The target is an IS200/IS605 family transposase from Leptotrichiaceae, or possibly one domain of it. Its binding site is mostly helical, with hydrophobic patches among polar and charged side chains, many of them lysines.

Target sequence: MEIYGNNHSVFALYYQLVLVTKNRNQIFNEEITRYAMDKFSELSKNYLIELYDHSYEKDHIHIKFKAHPKSEISKFINAYKSATSRLIKKEFDYVTPQLDDGGLWEKTYFLITEGVPSQDMINHYIKTKIKCNIIDHDCSCYGCKE

Starting minibinder, 66 residues: DDLEFLLELLDDQIEDVKNSDFTPEYQRQFKSNTANFMLDSIADYDDDEDKELVAEIKAKVAKLLQ

Backbone model:
């Protein structure tokens, strides 16, 4: 888990998202999943969200992404679910009959933070802020090069 | 309707960038990302009944990029 930062903040916000198909319909294959992940990457750019891993089974996708303190995660997830439900059915017209002309996704989604807080990372940040008044990513006086 | 959803999303993103305190460079990137997503998403909507909404989306994208 990498820490990110800008002039005002240092953060590491990692999430896992599971989206399940409505009624566990057996929809996803390699081609549909690739399309869905392309749409994830395209839409997420305006939400300060970055996809870094995914997996799928026929009835769900599991998405790992990192976010920013300003990311409107719920707004993004809802836009993504709505967009892919419409766009996937249009792009792969054989999907629509499998859904009984309904939506692609179950109403709910599962979202959880990822990672165990590292005391070493916290202590390193505290130590460098106190000792090295010039806190940047180039500080080599400690193990911040990890 | 699928195109009506995309138009609503486009309108929302136009409002977000308008009301933003983004730098000019990030505003430009935000607008480019919006445009690319919209044009890619509507590429396959070529039916006669879709023409009006497709044209409206394209017009708004063009205006956004000015």
């Amino acid at each position: 888990m990498e820490i990110y930062g800008n002039n005002h903040s240092v953060f590491a916000l990692y999430y896992q998202l599971v989206l399940v198909t409505k009624n566990r319909n057996q929809i996803f294959n390699e081609e549909i999943t690739r399309y869905a992940m392309d749409k994830f990457s395209e839409l997420s750019k305006n939400y300060l969200i970055e996809l870094y891993d995914h997996s799928y089974e026929k009835d769900h996708i599991h998405i790992k992404f990192k976010a920013h303190p300003k990311s409107e995660i719920s707004k993004f997830i809802n836009a993504y679910k709505s967009a892919t439900s419409r766009l996937i059915k249009k792009e792969f017209d054989y999907v629509t009959p499998q859904l009984d002309d309904g939506g692609l996704w179950e109403k709910t989604y599962f979202l959880i933070t990822e990672g165990v807080p590292s005391q070493d990372m916290i202590n390193h940040y505290i130590k460098t802020k106190i000792k090295c008044n010039i806190i940047d990513h180039d500080c080599s006086c400690y193990g911040c090069k990890e | 309707d699928d195109l009506e959803f995309l138009l609503e999303l486009l309108d929302d993103q136009i409002e977000d960038v308008k009301n933003s305190d983004f730098t000019p460079e990030y505003q430009r990137q935000f607008k480019s990302n919006t445009a690319n997503f919209m044009l890619d998403s509507i590429a396959d909507y070529d039916d006669d009944e879709d023409k009006e909404l497709v044209a409206e989306i394209k017009a708004k994208v063009a205006k956004l990029l000015q």

The binder meets the site mainly through its first two helices. Each round makes one mutation in the current lead, the best binder so far. All structures and binding effects here are computed predictions, with no experimental measurement behind them.

## Round 1: Asn33 to Tyr

Compared with the starting design, the binder carrying Asn33 to Tyr shows little change in predicted affinity. In helix 2, Asn33 lies against target Lys45 and hydrogen-bonds to target Asn46. Tyrosine keeps only the Lys45 contact, and binder Ser41 loses its hydrogen bond to target Lys39. These bonds appear dispensable here, and the starting design remains the lead.

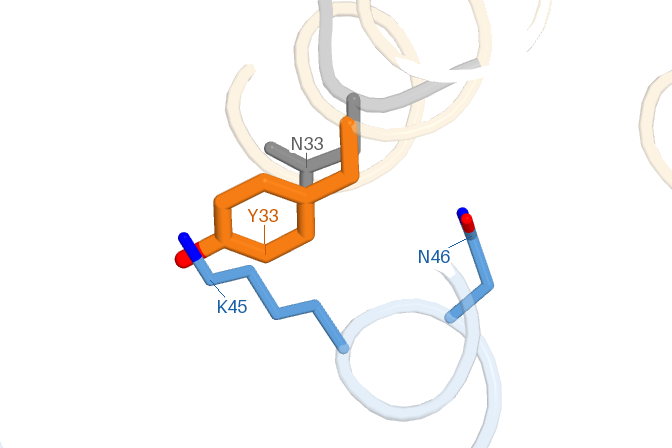
Asn33 to Tyr beside target Lys45 and Asn46, with the old side chain gray, the new one orange and target residues blue. Each close-up shows one of several predicted models, with close polar atoms joined by dashes; only those that persist from model to model count as bonds in the text.

## Round 2: Thr34 to Ala

Carrying Thr34 to Ala, the binder forms a much stronger predicted interaction than the current lead. This helix 2 position gives up a hydrogen bond to target Asn46 and now only grazes it, while binder Tyr26 gains contact with target Tyr142 and Gly143. A smaller side chain may let the helix settle more comfortably. Ala34 is carried forward.

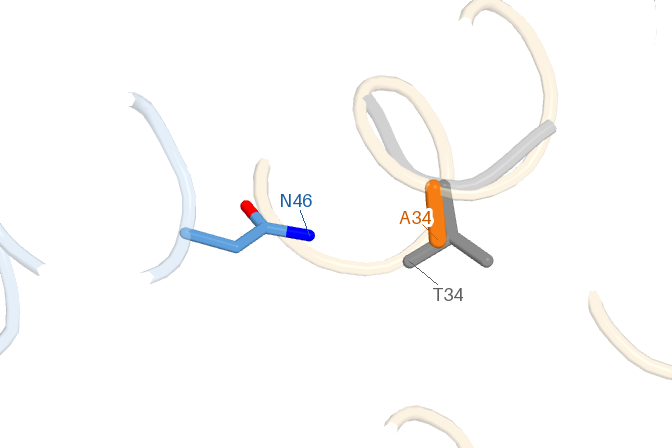
Thr34 to Ala beside target Asn46.

## Round 3: Gln13 to Phe

Predicted binding by the Gln13 to Phe variant trails that of the current lead. From helix 1, glutamine brushes target Leu43, Asn46 and Tyr47, whereas phenylalanine presses against the last two. Binder Tyr26 changes partners, and target Asn46 gains a backbone hydrogen bond with binder Ala34 but loses its bond to binder Asn33. The ring may disturb its neighbours, and Gln13 stays.

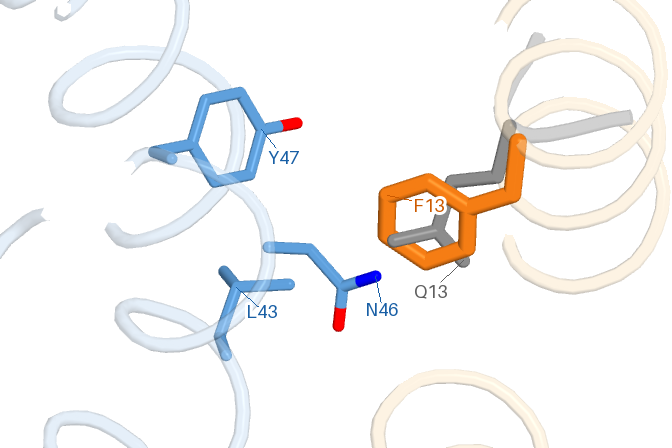
Gln13 to Phe with target Leu43, Asn46 and Tyr47.

## Round 4: Gln13 to Ser

The Gln13 to Ser mutant is expected to bind less avidly than the current lead. Serine loses even the light contacts that glutamine makes. Since a bulkier and a shorter residue both fare worse, glutamine may offer reach without crowding, and it is retained.

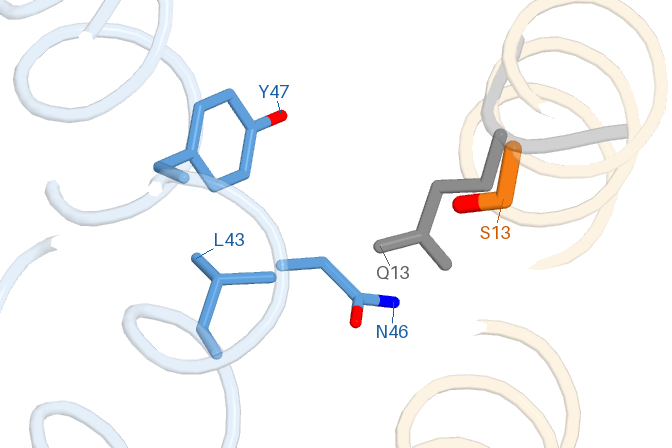
Gln13 to Ser with target Leu43, Asn46 and Tyr47.

## Round 5: Phe30 to Tyr

With Phe30 changed to Tyr, the binder is predicted to bind far less strongly. Phe30, in helix 2, rests against target Asn46 and shares a backbone hydrogen bond with it. The mutant cannot be placed reliably on the target, so a poorly accommodated hydroxyl is only a possible cause. Phe30 stays.

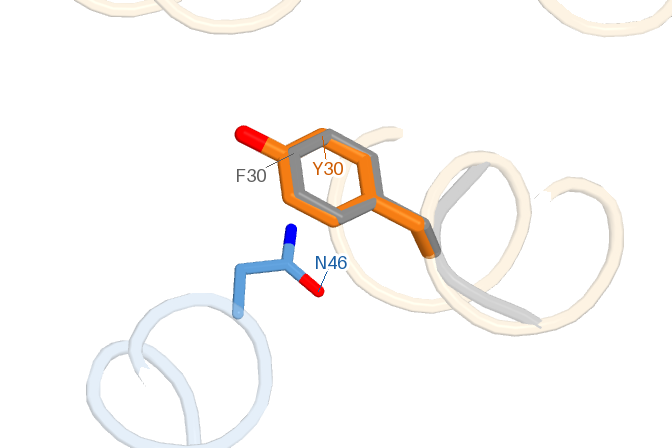
Phe30 to Tyr beside target Asn46.

## Round 6: Phe37 to Val

Per the model, Phe37 to Val probably impairs recognition severely. The helix 2 ring covers target Glu42 and Leu43, and with valine no dependable bound arrangement emerges. Valine is presumably too short to fill this space, and it also suits helices less well. The lead is unchanged.

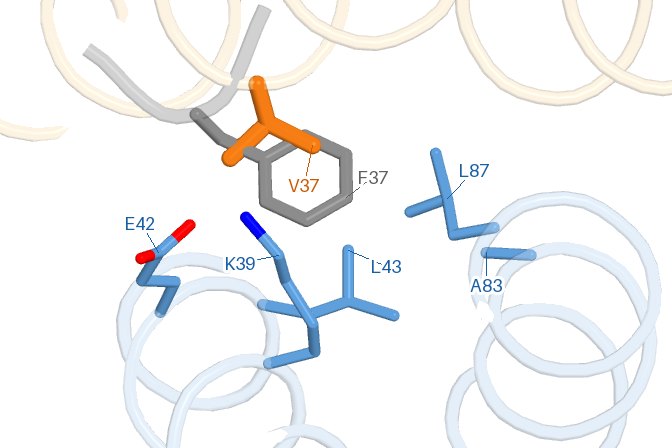
Phe37 to Val among target Lys39, Glu42, Leu43, Ala83 and Leu87.

## Round 7: Asp12 to Arg

Compared with the current lead, the binder carrying Asp12 to Arg shows a large loss of predicted affinity. Asp12, in helix 1, forms a salt bridge with target Lys75. The mutant's placement is uncertain, but reversing the charge plausibly turns attraction into repulsion. Asp12 is kept.

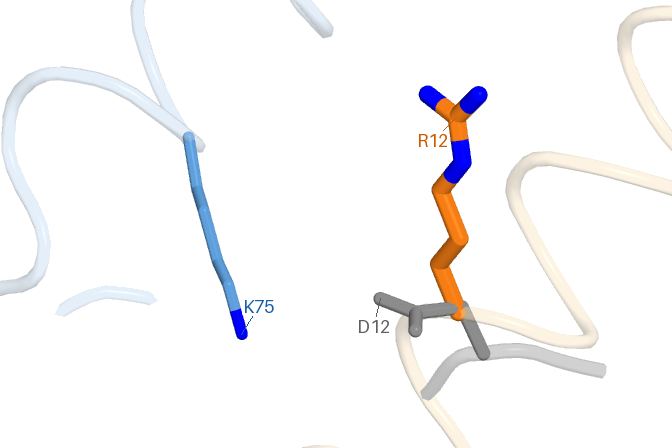
Asp12 to Arg beside target Lys75.

## Round 8: Glu25 to Asp

Carrying Glu25 to Asp, the binder forms a modelled interaction that roughly matches the current lead's. Neither acid at this helix 2 position holds a lasting target contact, which may explain the tolerance, although binder Tyr26 slips off target Tyr142. The mutation is not adopted.

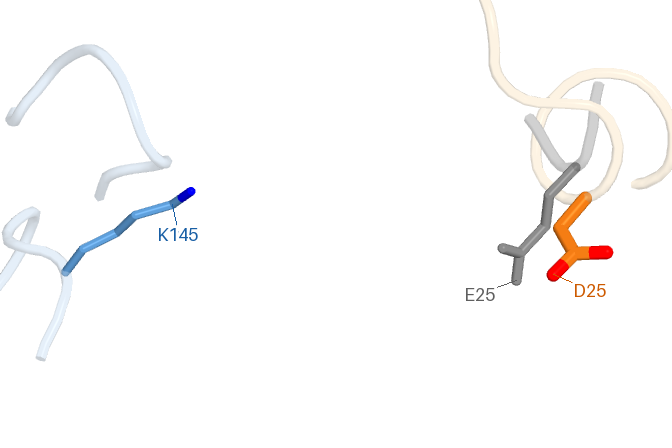
Glu25 to Asp with target Lys145.

## Round 9: Thr23 to Tyr

Computed binding by the Thr23 to Tyr variant falls far behind that of the current lead. Neither residue at this loop position steadily engages the target. Binder Tyr26 loses contact with target Tyr142 and Gly143, but the contacts do not clearly explain so large a drop. Thr23 stays.

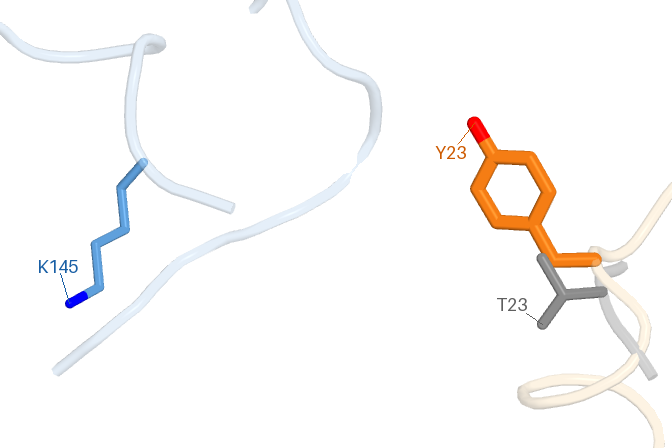
Thr23 to Tyr with target Lys145.

## Round 10: Asp48 to Glu

The Asp48 to Glu mutant is expected to bind less avidly than the current lead. This helix 3 position makes no stable target contact before or after, so the interface offers no explanation. The mutation is dropped.

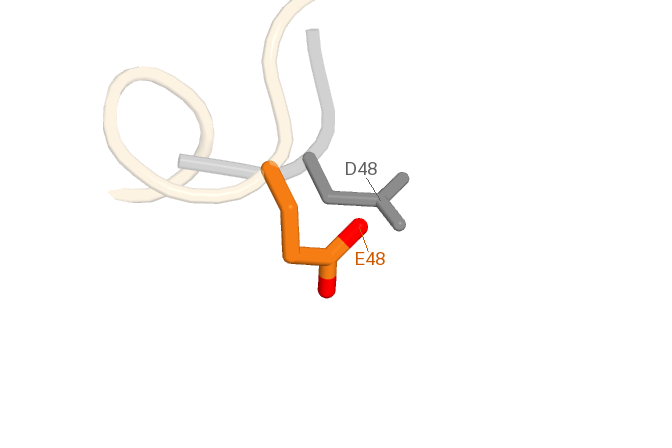
Asp48 to Glu, with no target residue near enough to draw.

## Round 11: Ala34 to Leu

With Ala34 changed to Leu, the binder is predicted to bind far less strongly. Alanine just reaches target Asn46, while the leucine variant has no trustworthy bound structure. Alanine outperforms both threonine and leucine, suggesting that there is little room here, and it remains in the lead.

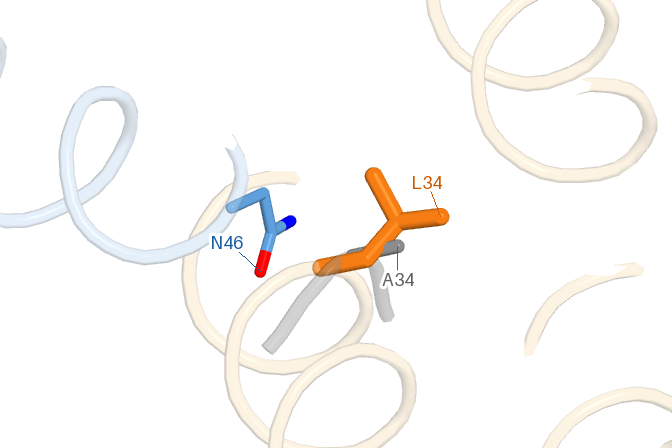
Ala34 to Leu beside target Asn46.

## Round 12: Asp12 to Tyr

Per the model, Asp12 to Tyr probably weakens recognition greatly. Tyrosine cannot replace the salt bridge to target Lys75, and the binder's placement is again unresolved. Neutral and positive replacements both do badly, pointing to a need for negative charge, though both also add bulk. Asp12 stays.

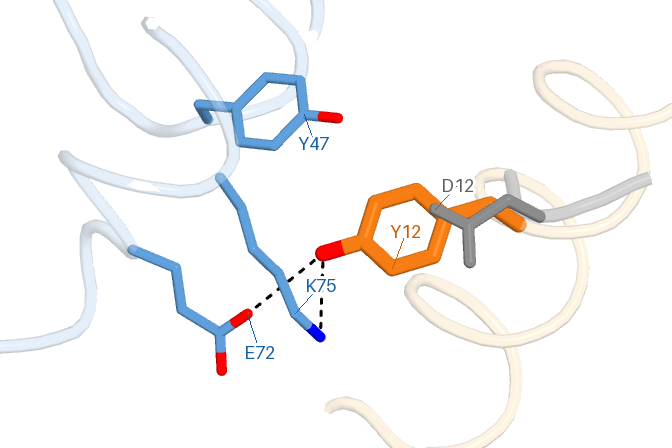
Asp12 to Tyr with target Tyr47, Glu72 and Lys75.

## Round 13: Asn33 to Asp

Relative to the current lead, the binder carrying Asn33 to Asp shows a steep loss of predicted affinity. Aspartate still touches target Lys45 but loses the packing and hydrogen bond with target Asn46, and binder Tyr26 leaves target Gly143. Tyrosine sheds that bond harmlessly in round 1, albeit in the starting design, so the new charge is the likelier cause. Asn33 is retained.

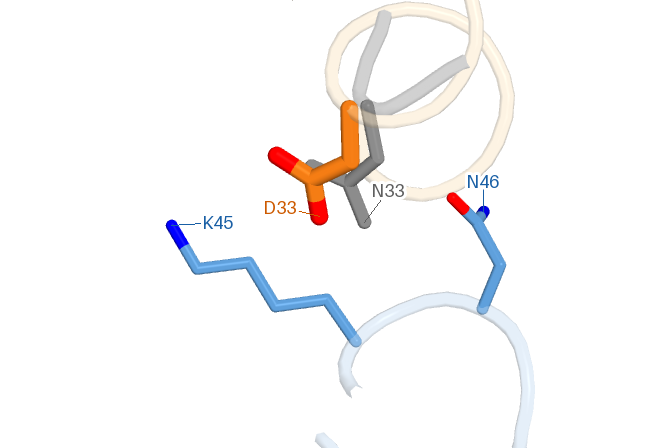
Asn33 to Asp beside target Lys45 and Asn46.

## Round 14: Phe5 to Ala

Carrying Phe5 to Ala, the binder forms a much weaker modelled interaction than the current lead. The helix 1 ring spans target Ser82, Ala83 and Arg86, whereas alanine only skims Ser82 and Arg86. Binder Tyr26 and Ser41 also lose contacts, while binder Asp44 gains a backbone hydrogen bond to target Lys90. Burying less surface probably drives the loss, and Phe5 stays.

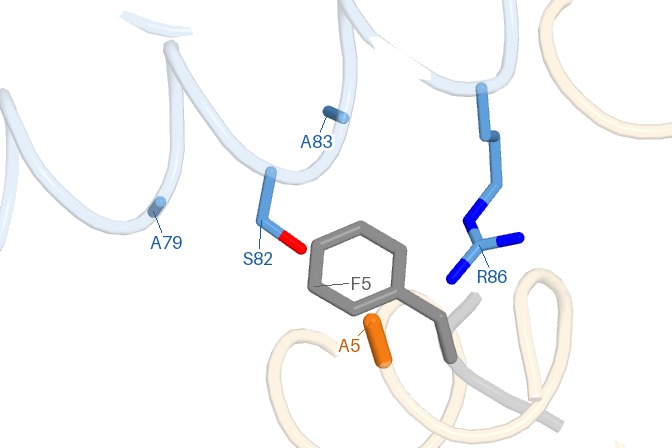
Phe5 to Ala with target Ala79, Ser82, Ala83 and Arg86.

## Round 15: Asp40 to Ser

Predicted binding by the Asp40 to Ser variant surpasses that of the current lead. In helix 2, aspartate forms a salt bridge with target Lys39 but sits close to the negatively charged target Glu42. Neutral serine hydrogen-bonds to both, so relief from repulsion seems to outweigh the lost bridge. Binder Tyr26 leaves target Tyr142 and Gly143, suggesting those contacts are not essential. Ser40 is carried forward.

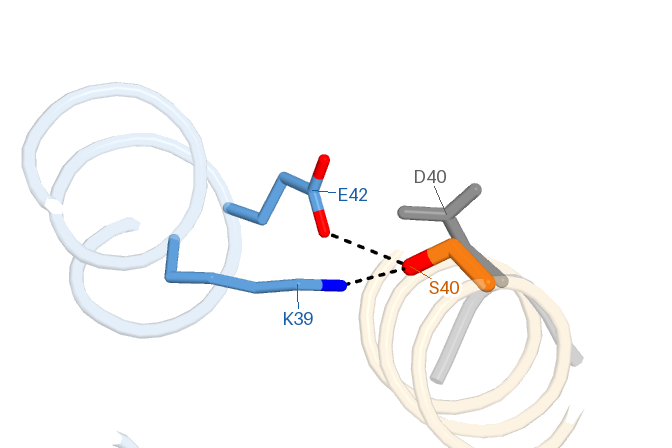
Asp40 to Ser beside target Lys39 and Glu42.

## Round 16: Leu6 to Phe

The Leu6 to Phe mutant is expected to bind more avidly than the current lead. From helix 1, leucine scarcely reaches target Leu87, while phenylalanine lies across target Ala83, Arg86 and Leu87. The broader packing apparently more than offsets lost hydrogen bonds from binder Ser40 to target Glu42 and binder Ser41 to target Lys39, and a close approach of binder Asp16 to target Glu72. Phe6 is adopted.

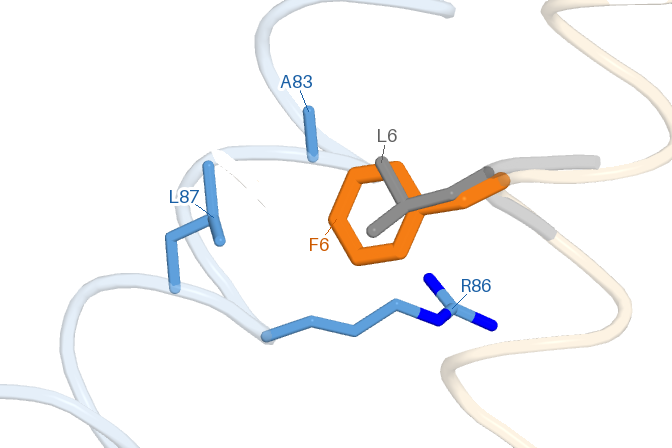
Leu6 to Phe with target Ala83, Arg86 and Leu87.

## What this target wants

The best design overall combines Thr34 to Ala, Asp40 to Ser and Leu6 to Phe, and its predicted binding is far better than that of the starting design.

Final sequence: DDLEFFLELLDDQIEDVKNSDFTPEYQRQFKSNAANFMLSSIADYDDDEDKELVAEIKAKVAKLLQ

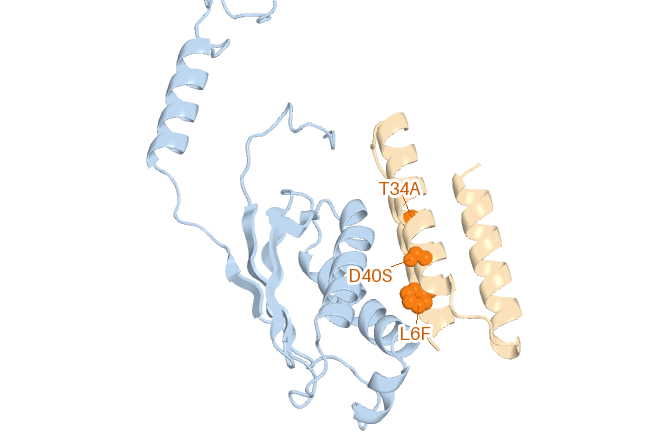
The final complex, with the target pale blue, the binder pale orange and side chains that differ from the start as orange spheres.

The predictions favor aromatic packing from both interface helices. Binder Phe5 and Phe6 cover the target surface around Ala83 and Arg86, binder Phe37 covers target Glu42 and Leu43, and binder Phe30 rests on target Asn46. Nearby, the binder does best with a small alanine at position 34, glutamine at 13 and an uncharged residue at 33.

They also favor charges that suit the whole neighbourhood: aspartate at binder position 12, opposite target Lys75, but a small, neutral hydrogen-bonding residue at position 40, which faces both a lysine and a glutamate.

In the binder, the predictions argue against shrinking Phe5 or Phe37, adding a hydroxyl to Phe30, enlarging Ala34, making position 33 acidic or removing the acid at 12. Even Thr23 and Asp48, which lack steady target contacts, should not be assumed free to change.